Biochemist: This site on an ATP-cone domain-containing protein from Bacillota mixes exposed charges with hydrophobic side chains. How can a minibinder cover the greasy parts while satisfying the polar groups around them?

The target sequence: MNDLTKILFDYFKDNDIDPNKVANIIEDAKINVLDEMFGEEGEWVLKKLGSVESFDKEKIFHSIAQTSDSSGAKMNASDVNIIVEDVLKKMKSIKRNVYPTTEIRGYVEEALKEEGYGKVLEAYKNI

The starting 69-residue binder: MKWLEKYGFDEKSYDPEKAKKKYYKKLLKEGKVKNKKEFEEYSKEDNWYYHQELYKKIKNGEKLEDLLY

Structure prediction before any mutation:
């Protein structure tokens, strides 16, 4: 058993943490630790396999443009850019600079719903 | 990638000028544009240039799953 595992176990035990909540608590801690380590120099994305890379808003654009094309409810560049700006605005309201990919995807889904792109939203969720 | 072929991109090589001409001829045949001026406006709004950037990255060895959120 490594030292971090013991520290975490003792913390969860001492605070009577429901075992069913442990995974989310650790995920939040991971994001916040990475946020502290990367500081305020840019925006960063935590990928599913644990790597961290620079945030690239063009990846949001590509995802929506591709998805809208395949869904049969094609969005033009102006429509896609509105979604991208909605996501960027949401990210700026969060006082962190490190974002899991799943969090960014959540903001995209929220924006697609709010702007009325239901067909694209459903296609995007299935990716 | 079938959606890239829709825009004139060739799976085997990256040649954006050839792809642009191929897409233009396709749009002329389909009646969606009548001249190069209409094509430039049409291709701007149909995201052609953004698909070109994505295709360029794929041809440079990047994986599609790494280029999308």
């Amino acid at each position: 058993m490594n030292d971090l595992t013991k520290i975490l176990f003792d913390y969860f035990k001492d605070n009577d943490i429901d075992p069913n909540k442990v995974a989310n608590i650790i995920e939040d801690a991971k994001i916040n630790v990475l946020d502290e380590m990367f500081g305020e120099e840019g925006e960063w994305v935590l990928k599913k396999l644990g790597s961290v890379e620079s945030f690239d808003k063009e990846k949001i654009f590509h995802s929506i443009a591709q998805t809208s094309d395949s869904s049969g409810a094609k969005m033009n560049a102006s429509d896609v850019n509105i979604i991208v700006e909605d996501v960027l605005k949401k990210m700026k309201s969060i006082k962190r600079n490190v974002y899991p990919t799943t969090e960014i995807r959540g903001y995209v889904e929220e924006a697609l719903k709010e702007e009325g792109y239901g067909k694209v939203l459903e296609a995007y969720k299935n990716i | 990638m079938k959606w890239l072929e829709k825009y004139g991109f060739d799976e085997k090589s990256y040649d954006p000028e050839k792809a642009k001409k191929k897409y233009y001829k396709k749009l002329l045949k389909e009646g969606k544009v009548k001249n190069k001026k209409e094509f430039e406006e049409y291709s701007k709004e149909d995201n052609w240039y953004y698909h070109q950037e994505l295709y360029k990255k794929i041809k440079n060895g990047e994986k599609l799953e790494d280029l999308l959120y």

Structural biologist: We can examine that through substitutions in the binder, comparing each variant with the parent, the best design so far. All structures and effects here come from comparing computationally predicted interfaces, not from measurement.

Biochemist: Take L67P first. Leu67, in the binder's terminal loop, only grazes target Lys59 and His62.

Structural biologist: Predicted binding is weaker, and the complex cannot be placed reliably. Proline restricts the backbone and removes its NH, which may distort the loop that holds the neighbouring contacts.

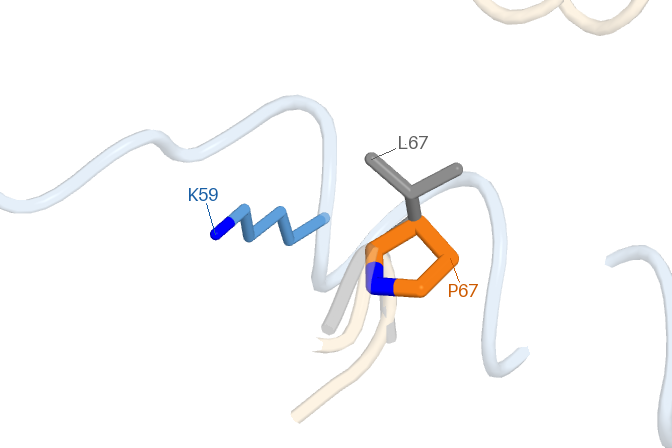
L67P near target Lys59, with the old side chain gray, the new one orange and target residues blue. The close-ups each come from a single predicted structure, whose polar contacts are dashed; the description keeps to bonds found in a majority of the models.

Biochemist: What about K57A? Lys57, in the binder's fourth helix, has no lasting contact with the target.

Structural biologist: Predicted binding is about the same, so the parent stays. Alanine makes no steady contact either, and although binder Trp3 loses its contact with target Gln66, that seems to matter little.

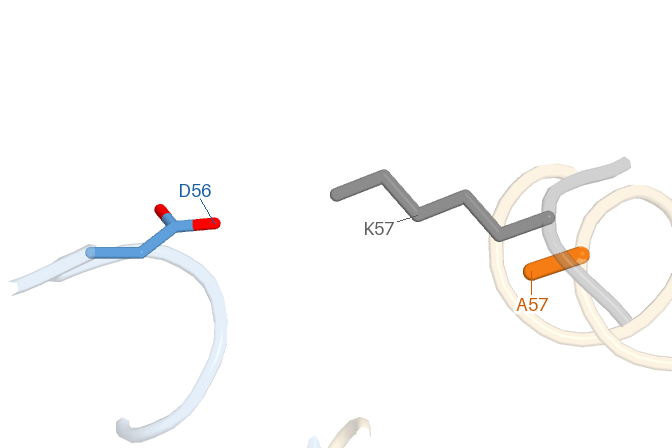
K57A beside target Asp56.

Biochemist: E45D shortens an acid in the third helix. Glu45 hydrogen-bonds to target Ser78 and, backbone to backbone, to Ala77.

Structural biologist: No real change in affinity is expected, and Glu45 remains. Aspartate keeps the backbone bond and trades Ser78 for a hydrogen bond and packing with target Asn76, apparently an even exchange.

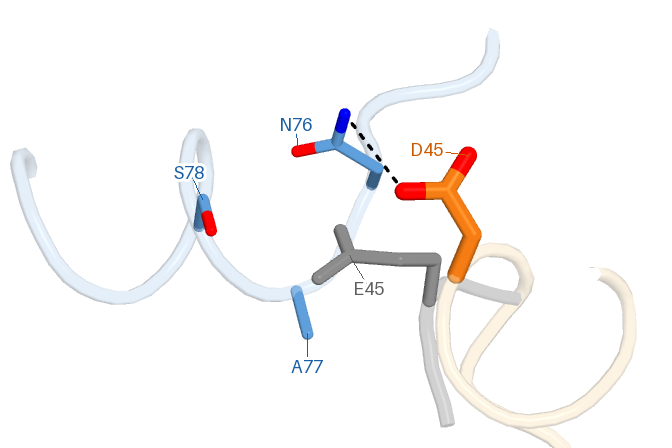
E45D with target Asn76, Ala77 and Ser78.

Biochemist: And H51R? His51, in the fourth helix, rests against target Ala65 and hydrogen-bonds to Asp69.

Structural biologist: It underperforms in silico, with no dependable binding mode. Arginine could in principle pair with the aspartate, but it is probably too long for a space that suits the compact imidazole.

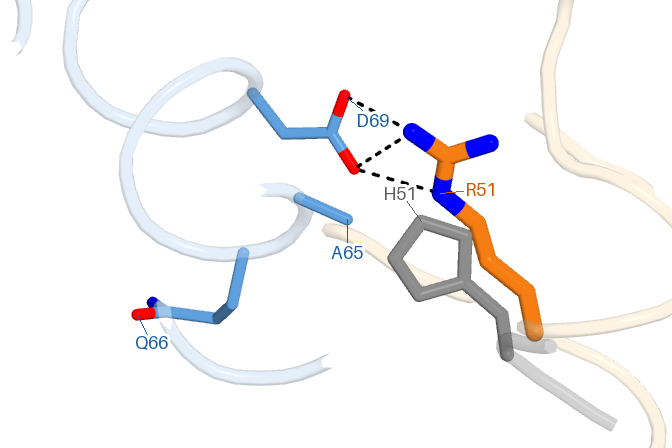
H51R with target Ala65, Gln66 and Asp69.

Biochemist: L68F enlarges a terminal-loop residue lying against target His62 and Ser63.

Structural biologist: The variant is level with its parent in silico and is not kept. Phenylalanine touches the same residues, while binder His51 loses contact with target Ala65. Either hydrophobic side chain seems able to cover this patch.

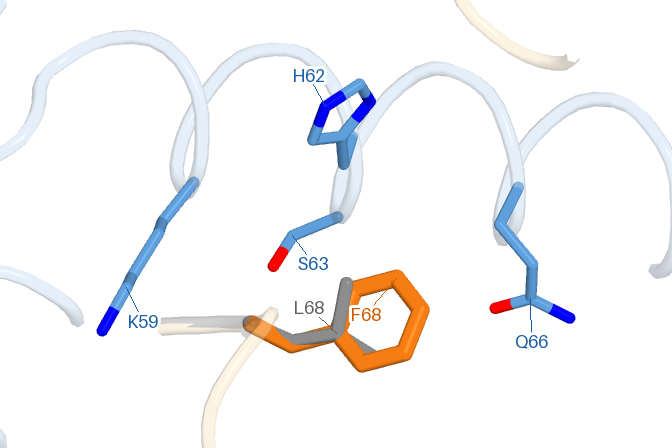
L68F with target Lys59, His62, Ser63 and Gln66.

Biochemist: Y7F removes a hydroxyl in the first helix. Tyr7 leans on target Asp69 and hydrogen-bonds to it and to Lys74.

Structural biologist: This is predicted to boost binding, and it becomes the parent. The ring still meets Asp69, but the hydrogen bonds go, as does binder Lys6's salt bridge to that aspartate. Those losses don't explain the gain.

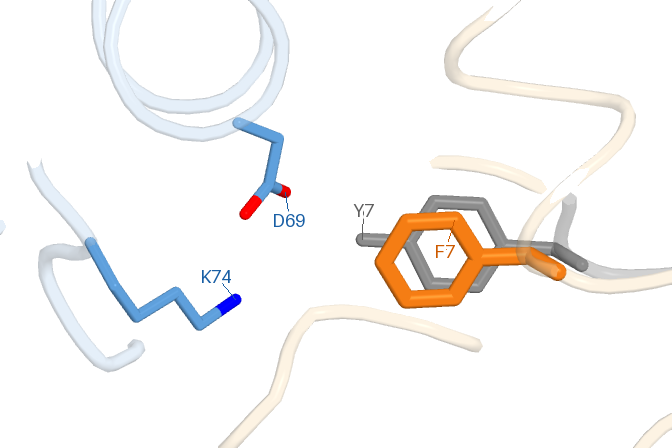
Y7F with target Asp69 and Lys74.

Biochemist: Then N47W, in the fourth helix. Asn47 nestles against target Phe61, Ala65 and Ala77, and hydrogen-bonds to the backbone of Met75 and Ala77.

Structural biologist: Predicted binding is far weaker, and no convincing complex emerges. The indole is probably too bulky for this niche, and it cannot reproduce the amide's hydrogen bonding.

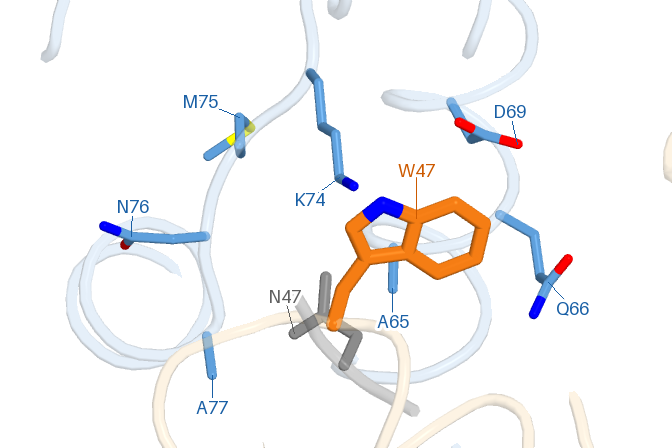
N47W among target residues including Ala65, Met75, Asn76 and Ala77.

Biochemist: How does Y50K fare? In the parent, Tyr50 extends from the same helix onto target Phe61.

Structural biologist: It is expected to enhance affinity and is carried forward. Lys50 still lies against Phe61 and adds a salt bridge to target Glu58. Lysine probably suits this border because its methylenes cover the ring while its amine reaches the acid.

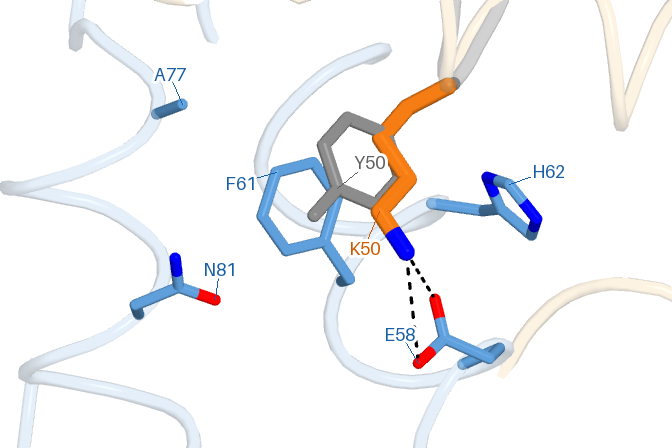
Y50K with target Glu58, Phe61 and His62.

Biochemist: Now N47L with Q52L. Asn47 still has its niche and its bonds to the target backbone, while Gln52, on the same helix, has no persistent target contact.

Structural biologist: The pair outperforms the parent in silico, and both are kept. Leu47 gives up the hydrogen bonds but fits against target Phe61, Ala65, Asn76 and Ala77, and Leu52 stays off the interface. A medium-sized hydrophobe plausibly fills the niche where tryptophan is too large, though neither substitution is isolated.

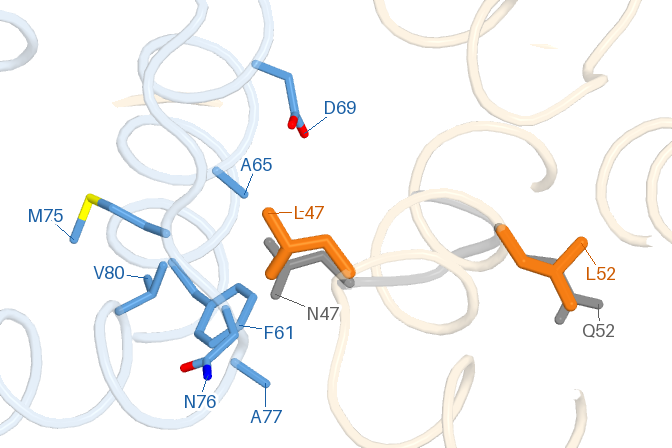
N47L and Q52L, with target residues including Phe61, Ala65, Asn76 and Ala77.

Biochemist: F7Y restores the hydroxyl, together with E45G. Phe7 touches target Asp69, and Glu45 now has just its backbone bond to target Ala77.

Structural biologist: Predicted binding is stronger, making this the parent. Tyr7 again hydrogen-bonds to Asp69, and Gly45 retains the backbone bond, so the glutamate side chain looks dispensable. Since removing the hydroxyl was favored earlier, its value may depend on context, or glycine may supply the gain.

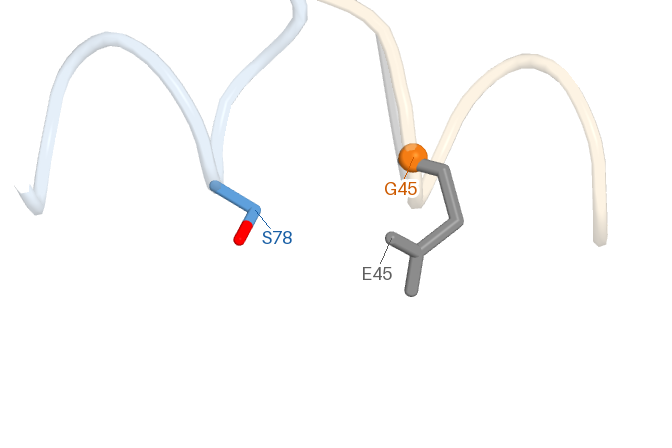
E45G near target Ser78.

Biochemist: What of K50E with L54M? Lys50 pairs with target Glu58 and covers Phe61, and Leu54, a helical turn along, contacts target His62.

Structural biologist: Together they are expected to reduce affinity sharply. Glu50 still touches Phe61 and Met54 still touches His62, but the salt bridge is gone. Binder Trp3 and Lys6 also lose contacts with target Asp69, and binder Glu53 no longer sits near Glu58. Putting an acid beside Glu58 is the likely cause, though methionine may contribute.

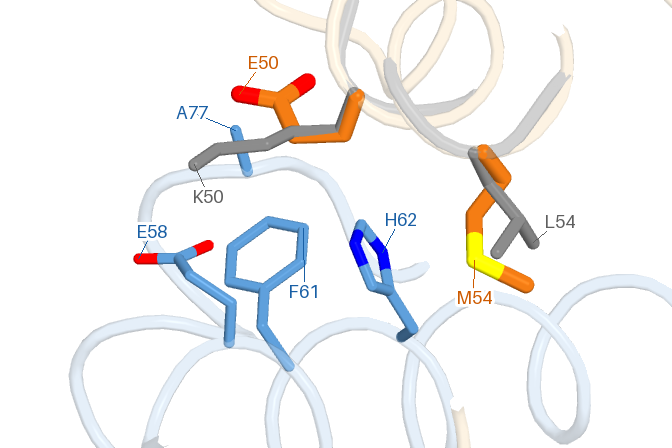
K50E and L54M with target Glu58, Phe61 and His62.

Biochemist: D66E and L67R both alter the terminal loop. Asp66 makes a backbone hydrogen bond with target Lys59, and Leu67 brushes Lys59 and His62.

Structural biologist: This variant underperforms badly in silico, leaving its placement uncertain. Arginine might be repelled by Lys59, or the longer acid might unsettle the loop; the effects cannot be separated.

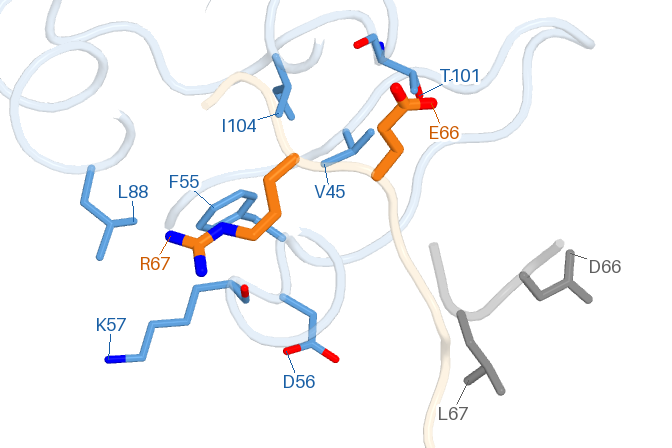
D66E and L67R laid onto the parent's pose, with target residues including Phe55, Asp56 and Lys57.

Biochemist: Consider G45S with L68S. Gly45 bonds to the backbone of target Ala77, and Leu68 covers target His62 and Ser63.

Structural biologist: The combination is predicted to diminish binding. Ser45 preserves the backbone bond, but Ser68 reaches only Ser63. Binder Leu54 picks up target Gln66, while Trp3 and Lys6 lose contacts with target Asp69. Uncovering His62 may be the cost, which would fit phenylalanine being tolerated at 68, but Ser45 could share the blame.

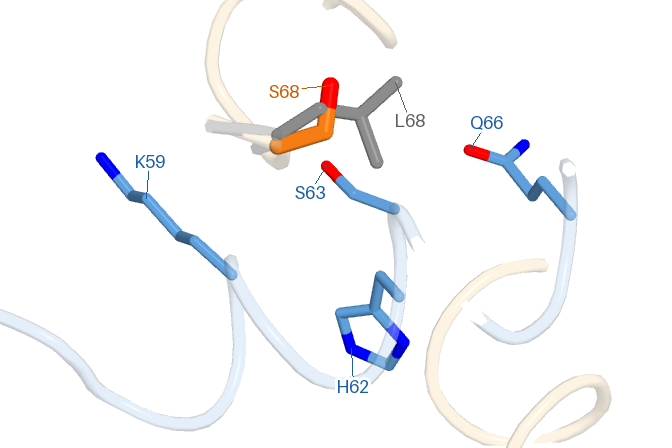
L68S with target Lys59, His62, Ser63 and Gln66.

Biochemist: And L67Y alone, where leucine skims target Lys59 and His62?

Structural biologist: Predicted affinity is essentially unchanged, so leucine stays. Tyrosine makes the same glancing contacts. This position apparently has room for a ring, which suggests that proline's problem is backbone geometry.

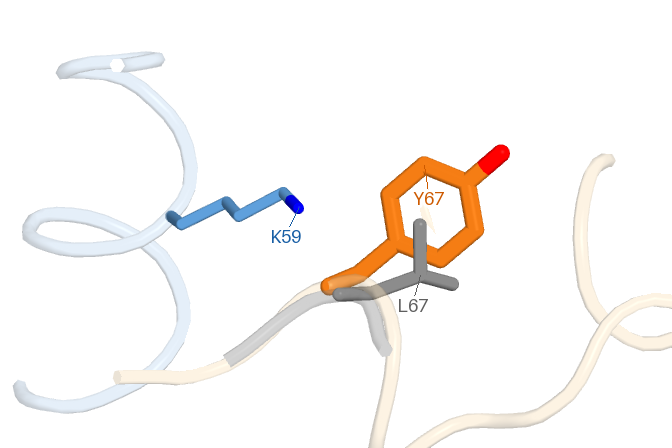
L67Y near target Lys59.

Biochemist: W3T and Y69Q change both ends of the binder. Trp3, in the first helix, lies against target Gln66 and Asp69. The terminal Tyr69 sits among target Val45, Phe55, Lys59, Ile60 and Ile104, hydrogen-bonds to the backbone of Asp56, and uses its own backbone to bond with Ser63 and Arg105.

Structural biologist: Predicted binding is much weaker, with no trustworthy arrangement of the chains. Glutamine probably cannot fill that largely hydrophobic pocket as a ring does, although losing the tryptophan may also count.

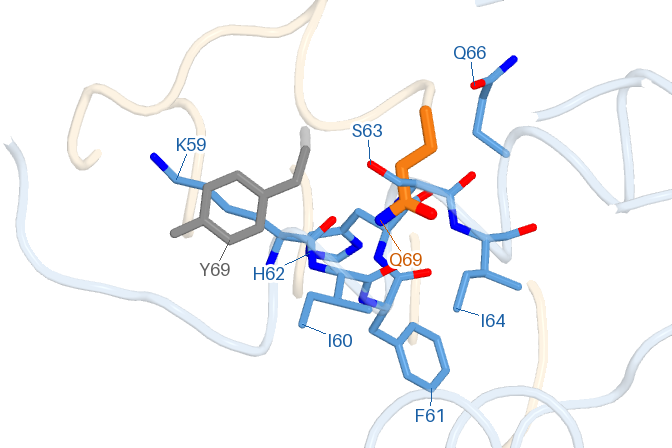
Y69Q laid onto the parent's pose, with target residues including Lys59, Ile60 and Ser63.

Biochemist: What does W3S do by itself, taking the indole away from target Gln66 and Asp69?

Structural biologist: It is expected to reduce affinity. Ser3 touches only Asp69, and although binder His51 and Leu54 gain contacts with Gln66, they apparently do not compensate. The broad ring seems useful for covering this polar surface.

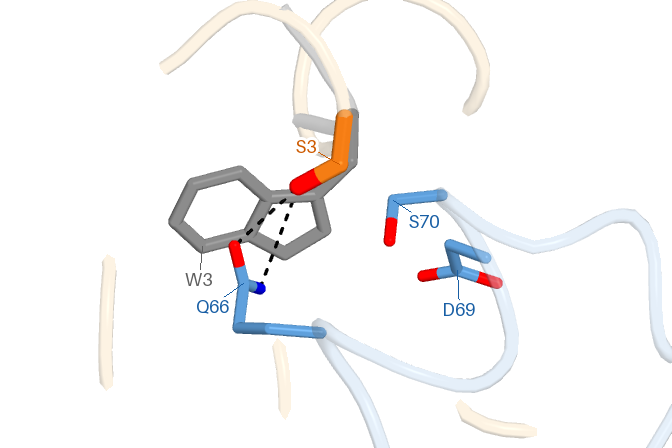
W3S with target Gln66, Asp69 and Ser70.

Biochemist: Then E53S with Y69S. Glu53, in the fourth helix, is close to the like-charged target Glu58, and Tyr69 occupies its pocket.

Structural biologist: The pair is predicted to diminish binding greatly, and the modelled complex is unreliable. Removing the acid should ease repulsion, so the emptied pocket is the likelier cause. Both variants lacking Tyr69 fare very poorly, though each carries another substitution.

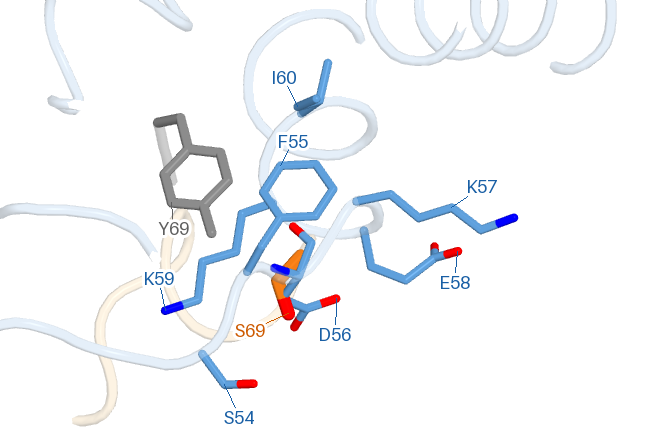
Y69S laid onto the parent's pose, with target residues including Phe55, Asp56, Lys59 and Ile60.

Biochemist: Which design comes out best overall?

Structural biologist: The one carrying E45G, N47L, Y50K and Q52L, with Tyr7 restored. Its predicted binding is far stronger than the starting design's, and its interface is modelled with confidence.

Its sequence: MKWLEKYGFDEKSYDPEKAKKKYYKKLLKEGKVKNKKEFEEYSKGDLWYKHLELYKKIKNGEKLEDLLY

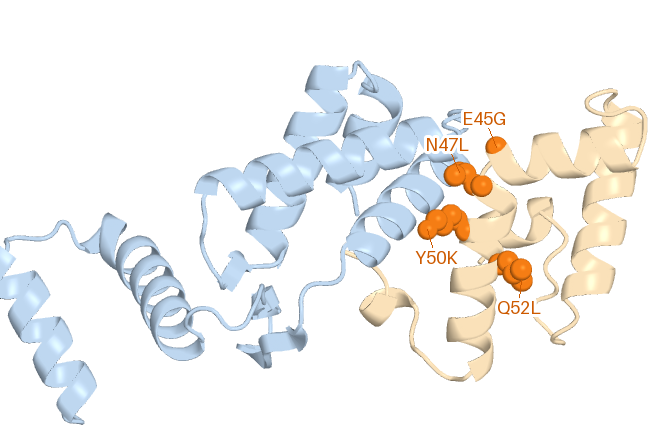
The final complex, target pale blue and binder pale orange, with side chains that differ from the start as orange spheres.

Biochemist: So what does this target want from a binder?

Structural biologist: The predictions favor a terminal tyrosine at binder position 69, its ring in the pocket around target Phe55, Ile60 and Ile104 and its backbone bonded to Ser63 and Arg105. Beside it, leucine or phenylalanine at 68 covers target His62, and Asp66 makes a backbone bond with target Lys59.

Along the binder's fourth helix, they favor a medium hydrophobe at 47 against target Phe61 and Ala77, lysine at 50 reaching target Glu58, compact histidine at 51 bonding to target Asp69, and leucine at 54 against target His62. In the first helix, tryptophan at 3 and an aromatic ring at 7 cover the area around target Asp69. Position 45 bonds through its backbone, so glycine suffices.

They disfavor tryptophan at 47, arginine at 51, proline at 67 and serine at 3. On the less direct evidence of paired substitutions, they also argue against an acid at 50, Glu66 combined with Arg67, and small or polar replacements for Leu68 and Tyr69.